# A Minibinder for an Aminicenantes Nucleotidyltransferase

The target, a nucleotidyltransferase from unclassified Candidatus Aminicenantes (possibly one domain of it), has the sequence: MEKALQVIEEIPRRGVIKAYAIGGGIAATYYIEPVLTYDLDIFFIPAKEGVDVLAPIYEYARERGFSPQAESILIEGFPVQFIPAYNDLIREAVENASLLKYRDVEAKVVTAEYLAAIALQTGRAKDRERVISLLEEADIDRTVFDRILQSFGLAEKFKKLEKQLHEE

The starting binder, 82 residues long, has the sequence: DKEKLEKYLEEVEKYEKEIYKADENSDNDNVGYLFSIFLKSYAIFQLKLYQYKNGEISYEEFIYIIEAFIAFFKYLLKLMRQ

Predicted starting complex, target first:
């Protein structure tokens, strides 16, 4: 993990991408009790607009000897999926990411508030569980979270989730 | 030819944008699942485009590949809008 994160930190410094943040299950482990996960999801802001926004990452991987593996790139033994910031919520999450430590390595990580909002937007059962866990176990700033919900039209989705919790 | 390929690339970009929008407008578990399939498939498509541009696969091979991805993305979008 540490070596993979060191490589990922190099990518924006080389101008291959504008910015990144760790998302998904690995980001969740910074704030809540870990669920077993091996995939490293990296949200990124592309350096250039276009059809093939992953091409600079593939070129960097080729130069470093890292192999693509379906939707991922195998970096230092870890499958890493690079996901472009495909909407304004993800872009804002990357732009407001926190610099956090994993052992001796610092990395940009999606904040608990944005991670909950992204999970709510995606709306799968696993993502709903993540929203609940973040609200119960992470130290979420509710003022920040509620502002994000309003900004991205997620308030009704959150009300539905709260209602479903009462029906259990 | 180059004109055919450019038209196909524009079509892929069109479906990509429509799929992102369809996911944003839905709170359905099935749409979320289909979107997760799209994210993986789109990354694979972009790998094939990169390989084509670097001469690792031929124009003829890539035309078959992009046509298959266009059909698949069109089908995914149709399902997401149901």
């Amino acid at each position: 993990m540490e070596k993979a994160l060191q490589v990922i930190e190099e990518i924006p410094r080389r101008g291959v991408i504008k910015a990144y943040a760790i998302g998904g299950g690995i980001a969740a482990t910074y704030y809540i009790e870990p669920v077993l996960t091996y995939d490293l999801d990296i949200f990124f802001i592309p350096a250039k607009e276009g059809v093939d926004v992953l091409a600079p990452i593939y070129e960097y991987a080729r130069e470093r000897g890292f192999s693509p593996q379906a939707e991922s790139i195998l970096i230092e033994g870890f499958p890493v999926q690079f996901i472009p910031a495909y909407n304004d919520l993800i872009r804002e999450a990357v732009e407001n990411a926190s610099l956090l430590k994993y052992r001796d390595v610092e990395a940009k990580v999606v904040t608990a508030e944005y991670l909950a909002a992204i999970a709510l937007q995606t709306g799968r059962a696993k993502d709903r569980e993540r929203v609940i866990s973040l609200l119960e176990e992470a130290d979420i700033d509710r003022t920040v979270f509620d502002r994000i919900l309003q900004s991205f039209g997620l308030a009704e989705k959150f009300k539905k989730l709260e209602k479903q919790l009462h029906e259990e | 030819d180059k004109e055919k390929l450019e038209k196909y690339l524009e079509e892929v970009e069109k479906y990509e944008k429509e799929i992102y929008k369809a996911d944003e407008n839905s709170d359905n578990d099935n749409v979320g699942y289909l979107f997760s399939i799209f994210l993986k498939s789109y990354a694979i498509f972009q790998l094939k485009l990169y390989q084509y541009k670097n001469g690792e696969i031929s124009y003829e091979e890539f035309i078959y590949i992009i046509e298959a991805f266009i059909a698949f993305f069109k089908y995914l979008l149709k399902l997401m809008r149901q």

The binder's second helix runs along target residues V51 to R62, P68 to E71, and Y86. Its first helix reaches V51 and Y86, while the connecting loop and the start of the second helix face the target's basic R128, K157 and K160. All structures and binding effects described here are computed, not measured. Each mutant is compared with the baseline, the best design up to that point.

## The second helix and its flanks

Mutant 1 changes L to Y at position 9, E to S at 24, Q to V at 46 and N to K at 54. Binder Q46 lies against target L54 and hydrogen bonds to the backbone of V53 and L54. Binder L9 grazes target V51, E24 grazes N87 and Q121, and N54 has no lasting partner. With these substitutions, the binder is predicted to bind much less strongly. No reliable bound structure emerges. Valine cannot make glutamine's side-chain hydrogen bonds, a plausible cause, though the four changes cannot be separated.

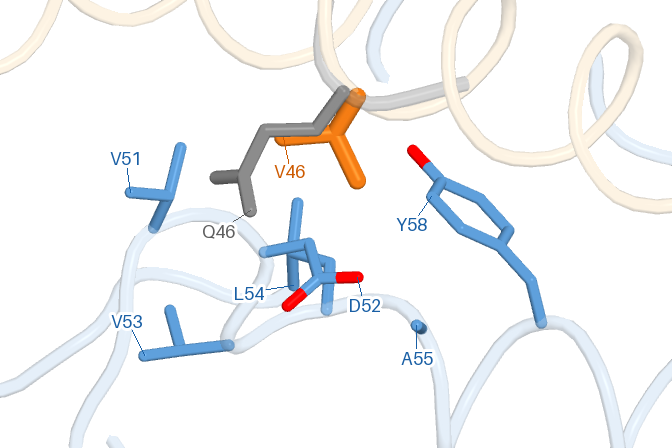
Q to V at position 46, overlaid on the baseline pose near target V51 to A55 and Y58, with the old side chain gray, the new one orange and target residues blue. Each close-up shows one of several predicted models, with close polar atoms joined by dashes; the text goes by what most predictions agree on, which may be fewer bonds.

Mutant 2 changes L to K at position 49, where the leucine rests against target D52. The prediction flags a large affinity loss, with no dependable placement of the binder. Lysine beside aspartate looks attractive, but binder K53 already pairs with D52, and leucine's nonpolar bulk may matter more than another charge.

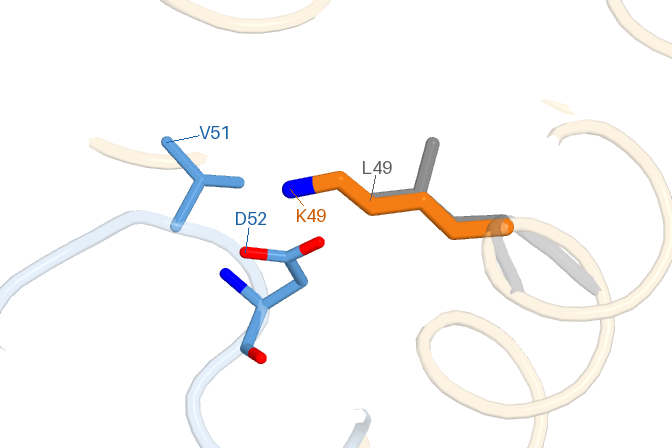
L to K at position 49, overlaid on the baseline pose beside target V51 and D52.

Mutant 3 changes D to P at position 23, late in the first helix, and N to K at 54, late in the second. Neither original residue holds a steady target contact. The computed result is a large improvement, and this becomes the baseline. The backbone of binder P23 hydrogen bonds to target K157, and binder K54 forms a salt bridge with E59, despite the like charge of nearby R62. Binder E24 also settles against target Q121, and Q46 gains a hydrogen bond to the V51 backbone. Either substitution, or both, could be responsible.

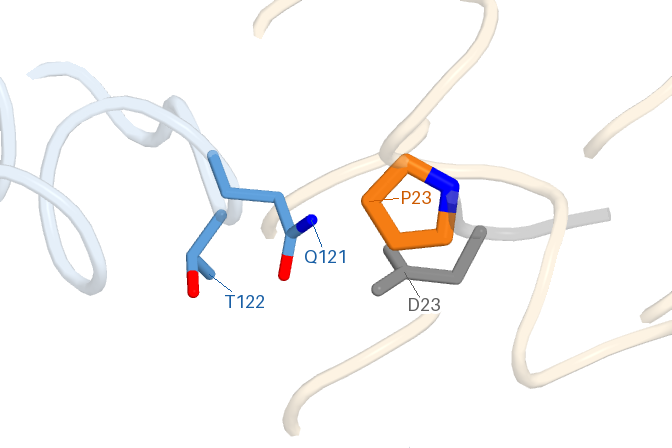
D to P at position 23, with target Q121 and T122.

Mutant 4 changes Y to D at position 50. This tyrosine covers target A55, Y58 and E59 and hydrogen bonds to E59. Given aspartate instead, the binder is expected to bind far more weakly. The model finds no convincing complex, probably because the substitution removes a broad packing surface and puts a negative charge beside E59.

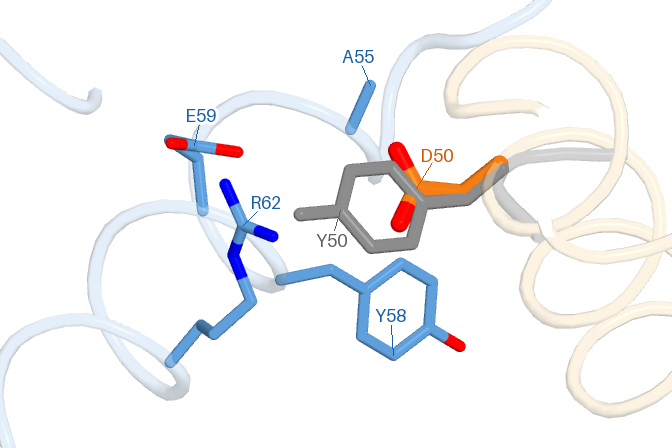
Y to D at position 50, overlaid on the baseline pose with target A55, Y58, E59 and R62.

## The middle of the interface

Mutant 5 changes F to Y at position 35, where the second helix presses on target Y86. The model points to a loss of affinity. The tyrosine only skims target N87, I90 and T122, and binder L39 also loses its packing on Y86, although some contacts form elsewhere. The added hydroxyl seems to disturb a snug nonpolar cluster.

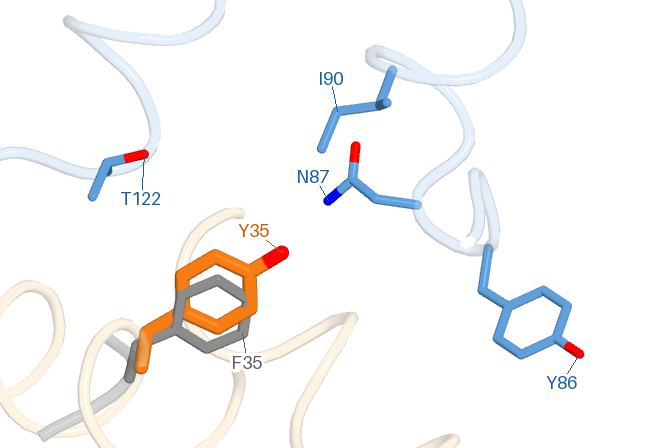
F to Y at position 35, with target Y86, N87, I90 and T122.

Mutant 6 changes A to N at position 43. The alanine touches target E71, and its backbone hydrogen bonds to Y58. In the prediction this is a large improvement, and it is carried forward. Binder N43 keeps both contacts, packs against target L54 and hydrogen bonds to the backbone of E71 and F82. Its amide probably satisfies polar groups that a methyl cannot, tying together two stretches of the target chain. Elsewhere, binder L9 meets target V51, and S36 hydrogen bonds to R124.

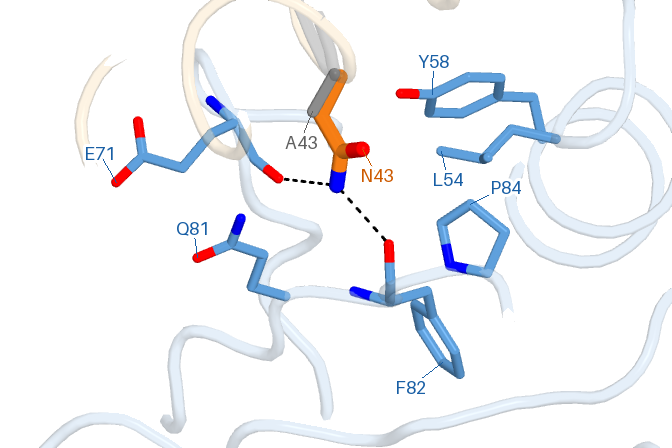
A to N at position 43, with target L54, Y58, E71 and F82.

## Around target R124 and R128, and the outer surface

Mutant 7 changes D to R at position 29, at the start of the second helix. The aspartate touches target A125 and forms a salt bridge with R128. So altered, the binder is predicted to bind about as strongly, and the baseline stands. The arginine lies against A125 and R128 despite the like charge, while binder D27 gains a backbone hydrogen bond to R128 and S36 loses its bond to R124. The original salt bridge appears dispensable.

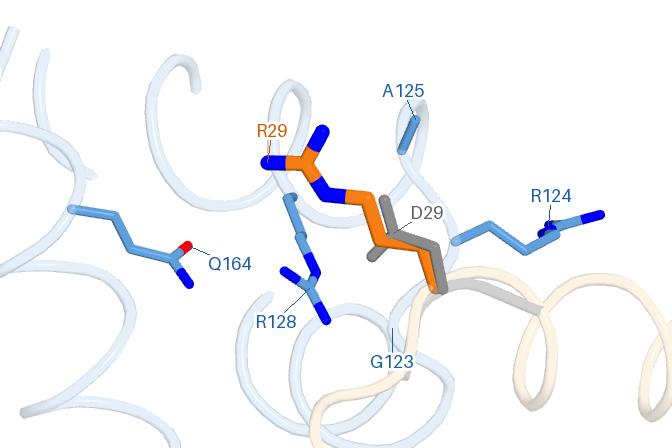
D to R at position 29, with target R124, A125 and R128.

Mutant 8 changes S to E at position 36, where the serine touches and hydrogen bonds to target R124. Little effect on affinity is predicted. Glutamate makes a salt bridge with R124, but the cost of shedding water may cancel the attraction.

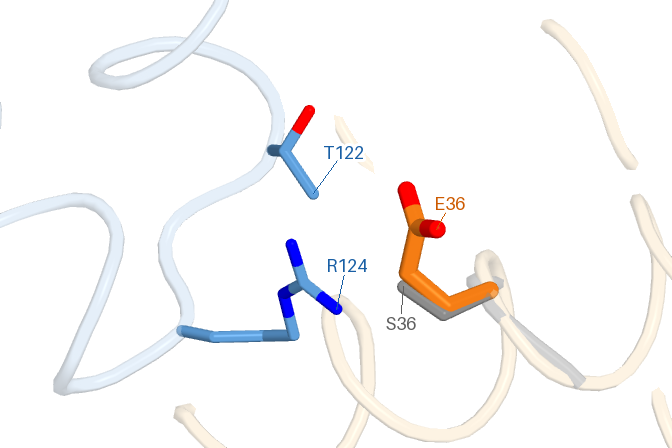
S to E at position 36, with target T122 and R124.

Mutant 9 changes S to D at position 26, D to E at 29, S to D at 36 and Y to L at 50. In the baseline, the backbone of binder S26 bonds to target K157, D29 pairs with R128 and S36 bonds to R124. Binder Y50 covers target A55, Y58 and E59, now hydrogen bonding to both E59 and R62. The computed outcome is a setback. Binder D26 keeps the backbone bond and D36 pairs with target R124, but E29 only brushes R128 and its neighbors. Binder L50 retains target Y58 and E59 while losing A55 and both hydrogen bonds, a likely but unisolated cause.

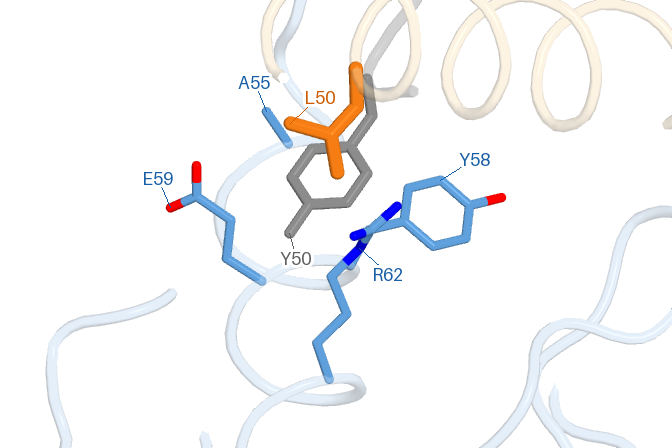
Y to L at position 50, with target A55, Y58, E59 and R62.

Mutant 10 changes K to E at position 7, in the first helix, and K to N at 78, in the third. Neither lysine steadily touches the target. The binder is expected to hold on about as well as before. The replacements make no steady contacts either, which probably explains the indifference.

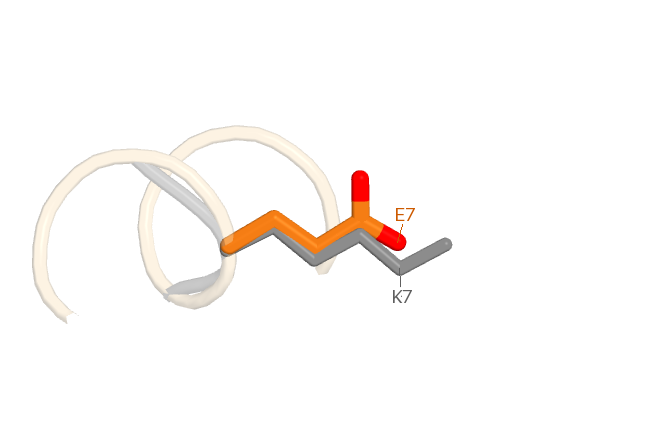
K to E at position 7, with no target residue close enough to draw.

Mutant 11 changes P to N at position 23 and Y to E at 33. The proline's backbone bonds to target K157, and the tyrosine grazes R124. The model signals no appreciable change in affinity. Binder N23 only brushes target Q121, T122 and K157, E33 packs against R124, and E24 trades Q121 for a hydrogen bond to N87. Gains and losses may balance, or proline may be inessential here.

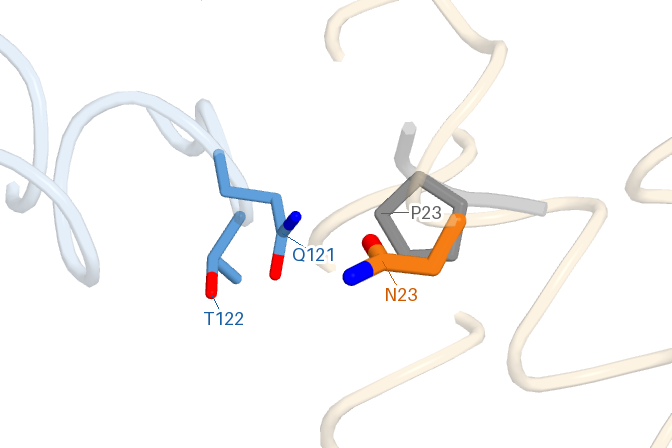
P to N at position 23, with target Q121 and T122.

Mutant 12 changes S to Q at position 36, again replacing the serine bonded to target R124. This is predicted to be a neutral change. Glutamine rests on R124 without the hydrogen bond, suggesting that the bond contributes little.

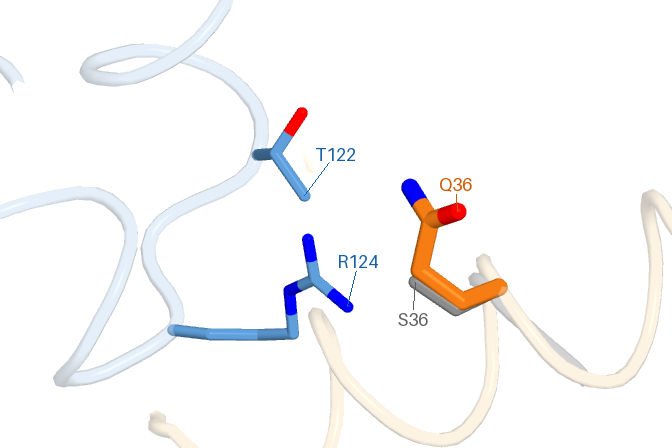
S to Q at position 36, with target T122 and R124.

## From target R62 and E71 across to Y86 and R124

Mutant 13 changes L to I at position 9, Y to K at 33, I to F at 44 and Y to A at 50. Binder L9 touches target V51, Y33 grazes R124, I44 packs against A70 and E71, and Y50 spans A55 to R62. With these changes, the binder is predicted to bind much less strongly. No trustworthy arrangement is found. Losing the ring at 50 fits the earlier mutants, but crowding by binder F44 or repulsion between K33 and target R124 could also contribute.

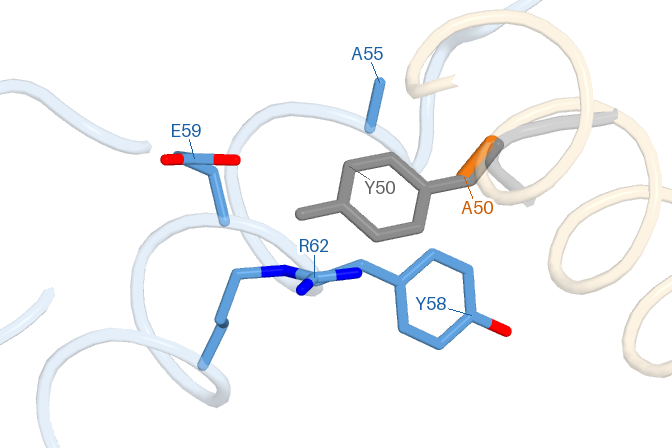
Y to A at position 50, overlaid on the baseline pose with target A55, Y58, E59 and R62.

Mutant 14 changes K to F at position 40, where the lysine lies against target E71. Computed affinity is essentially unchanged. Phenylalanine keeps that contact and adds Q81, so the position appears not to need a positive charge.

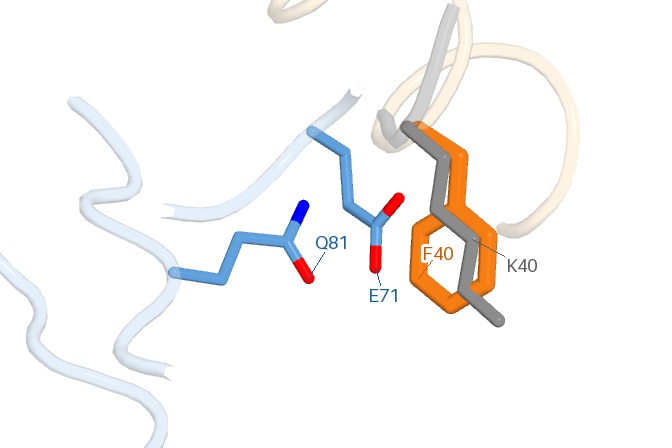
K to F at position 40, with target E71 and Q81.

Mutant 15 changes K to E at position 40, beside target E71, and Y to H at 50, over target A55 to R62. The predicted result is a setback. Binder E40 still touches target E71 but now shares its charge. Binder H50 packs on target Y58 and E59 without reaching A55 or keeping tyrosine's hydrogen bonds. Either defect could account for the loss.

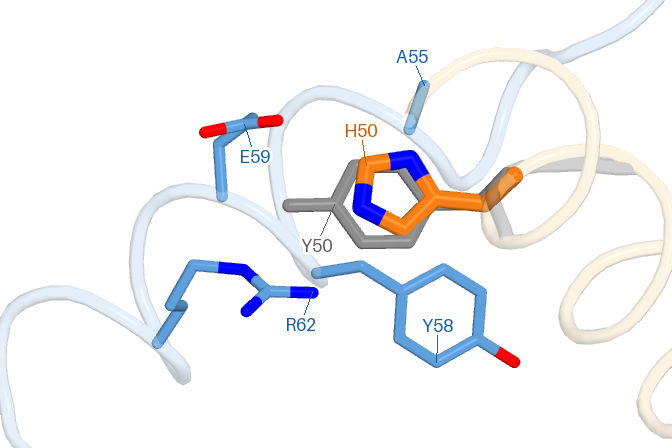
Y to H at position 50, with target A55, Y58, E59 and R62.

Mutant 16 changes Y to I at position 20, D to P at 29, Y to E at 33 and S to V at 36. Binder Y20 packs on target Y86, D29 touches A125 and pairs with R128, Y33 grazes R124, and S36 bonds to it. This binder is expected to bind more strongly, and it becomes the baseline. Binder I20 keeps the Y86 contact, while P29, E33 and V36 all pack against target R124. Binder P23 gains target T122, and L9 leaves V51. Enclosing the arginine's long side chain may help, as may proline's rigidity at the start of a helix, but no single substitution can be credited.

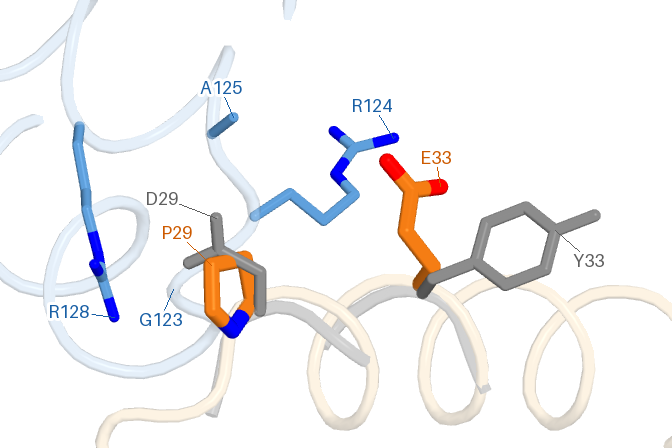
D to P at position 29 and Y to E at 33, with target G123, R124, A125 and R128.

## The complete interface

The best design is mutant 16, which also carries P23, K54 and N43 from mutants 3 and 6. Its interface is modelled with confidence, and it is predicted to bind far more strongly than the starting binder.

Its sequence is: DKEKLEKYLEEVEKYEKEIIKAPENSDNPNVGELFVIFLKSYNIFQLKLYQYKKGEISYEEFIYIIEAFIAFFKYLLKLMRQ

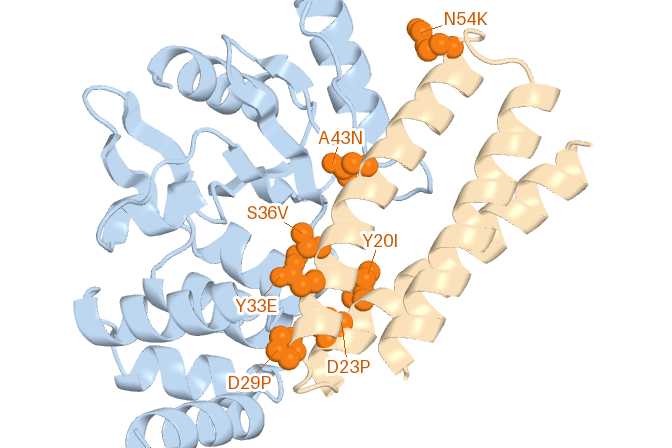
The final complex, with the target pale blue, the binder pale orange and side chains that differ from the start as orange spheres.

The predictions favor a binder anchored by its second helix. Asparagine at 43 reaches the backbone of target E71 and F82. Tyrosine at 50 supplies both a ring and a hydroxyl to the A55 to R62 patch, and every mutant replacing it fares worse. Leucine suits position 49, beside target V51 and D52, and phenylalanine suits 35, against Y86. With less direct evidence, the predictions also favor glutamine at 46 for backbone hydrogen bonds, lysine at 54 opposite target E59, proline at 23, and a combination of isoleucine at 20 with side chains that pack around target R124 from 29, 33 and 36.

They argue against aspartate at 50, lysine at 49, tyrosine at 35 and, tentatively, an acid at 40. Charge matching alone is a poor guide, since neither adding a salt bridge to target R124 nor removing one from R128 appreciably shifts predicted binding. Close packing and well-placed hydrogen bonds appear to matter more.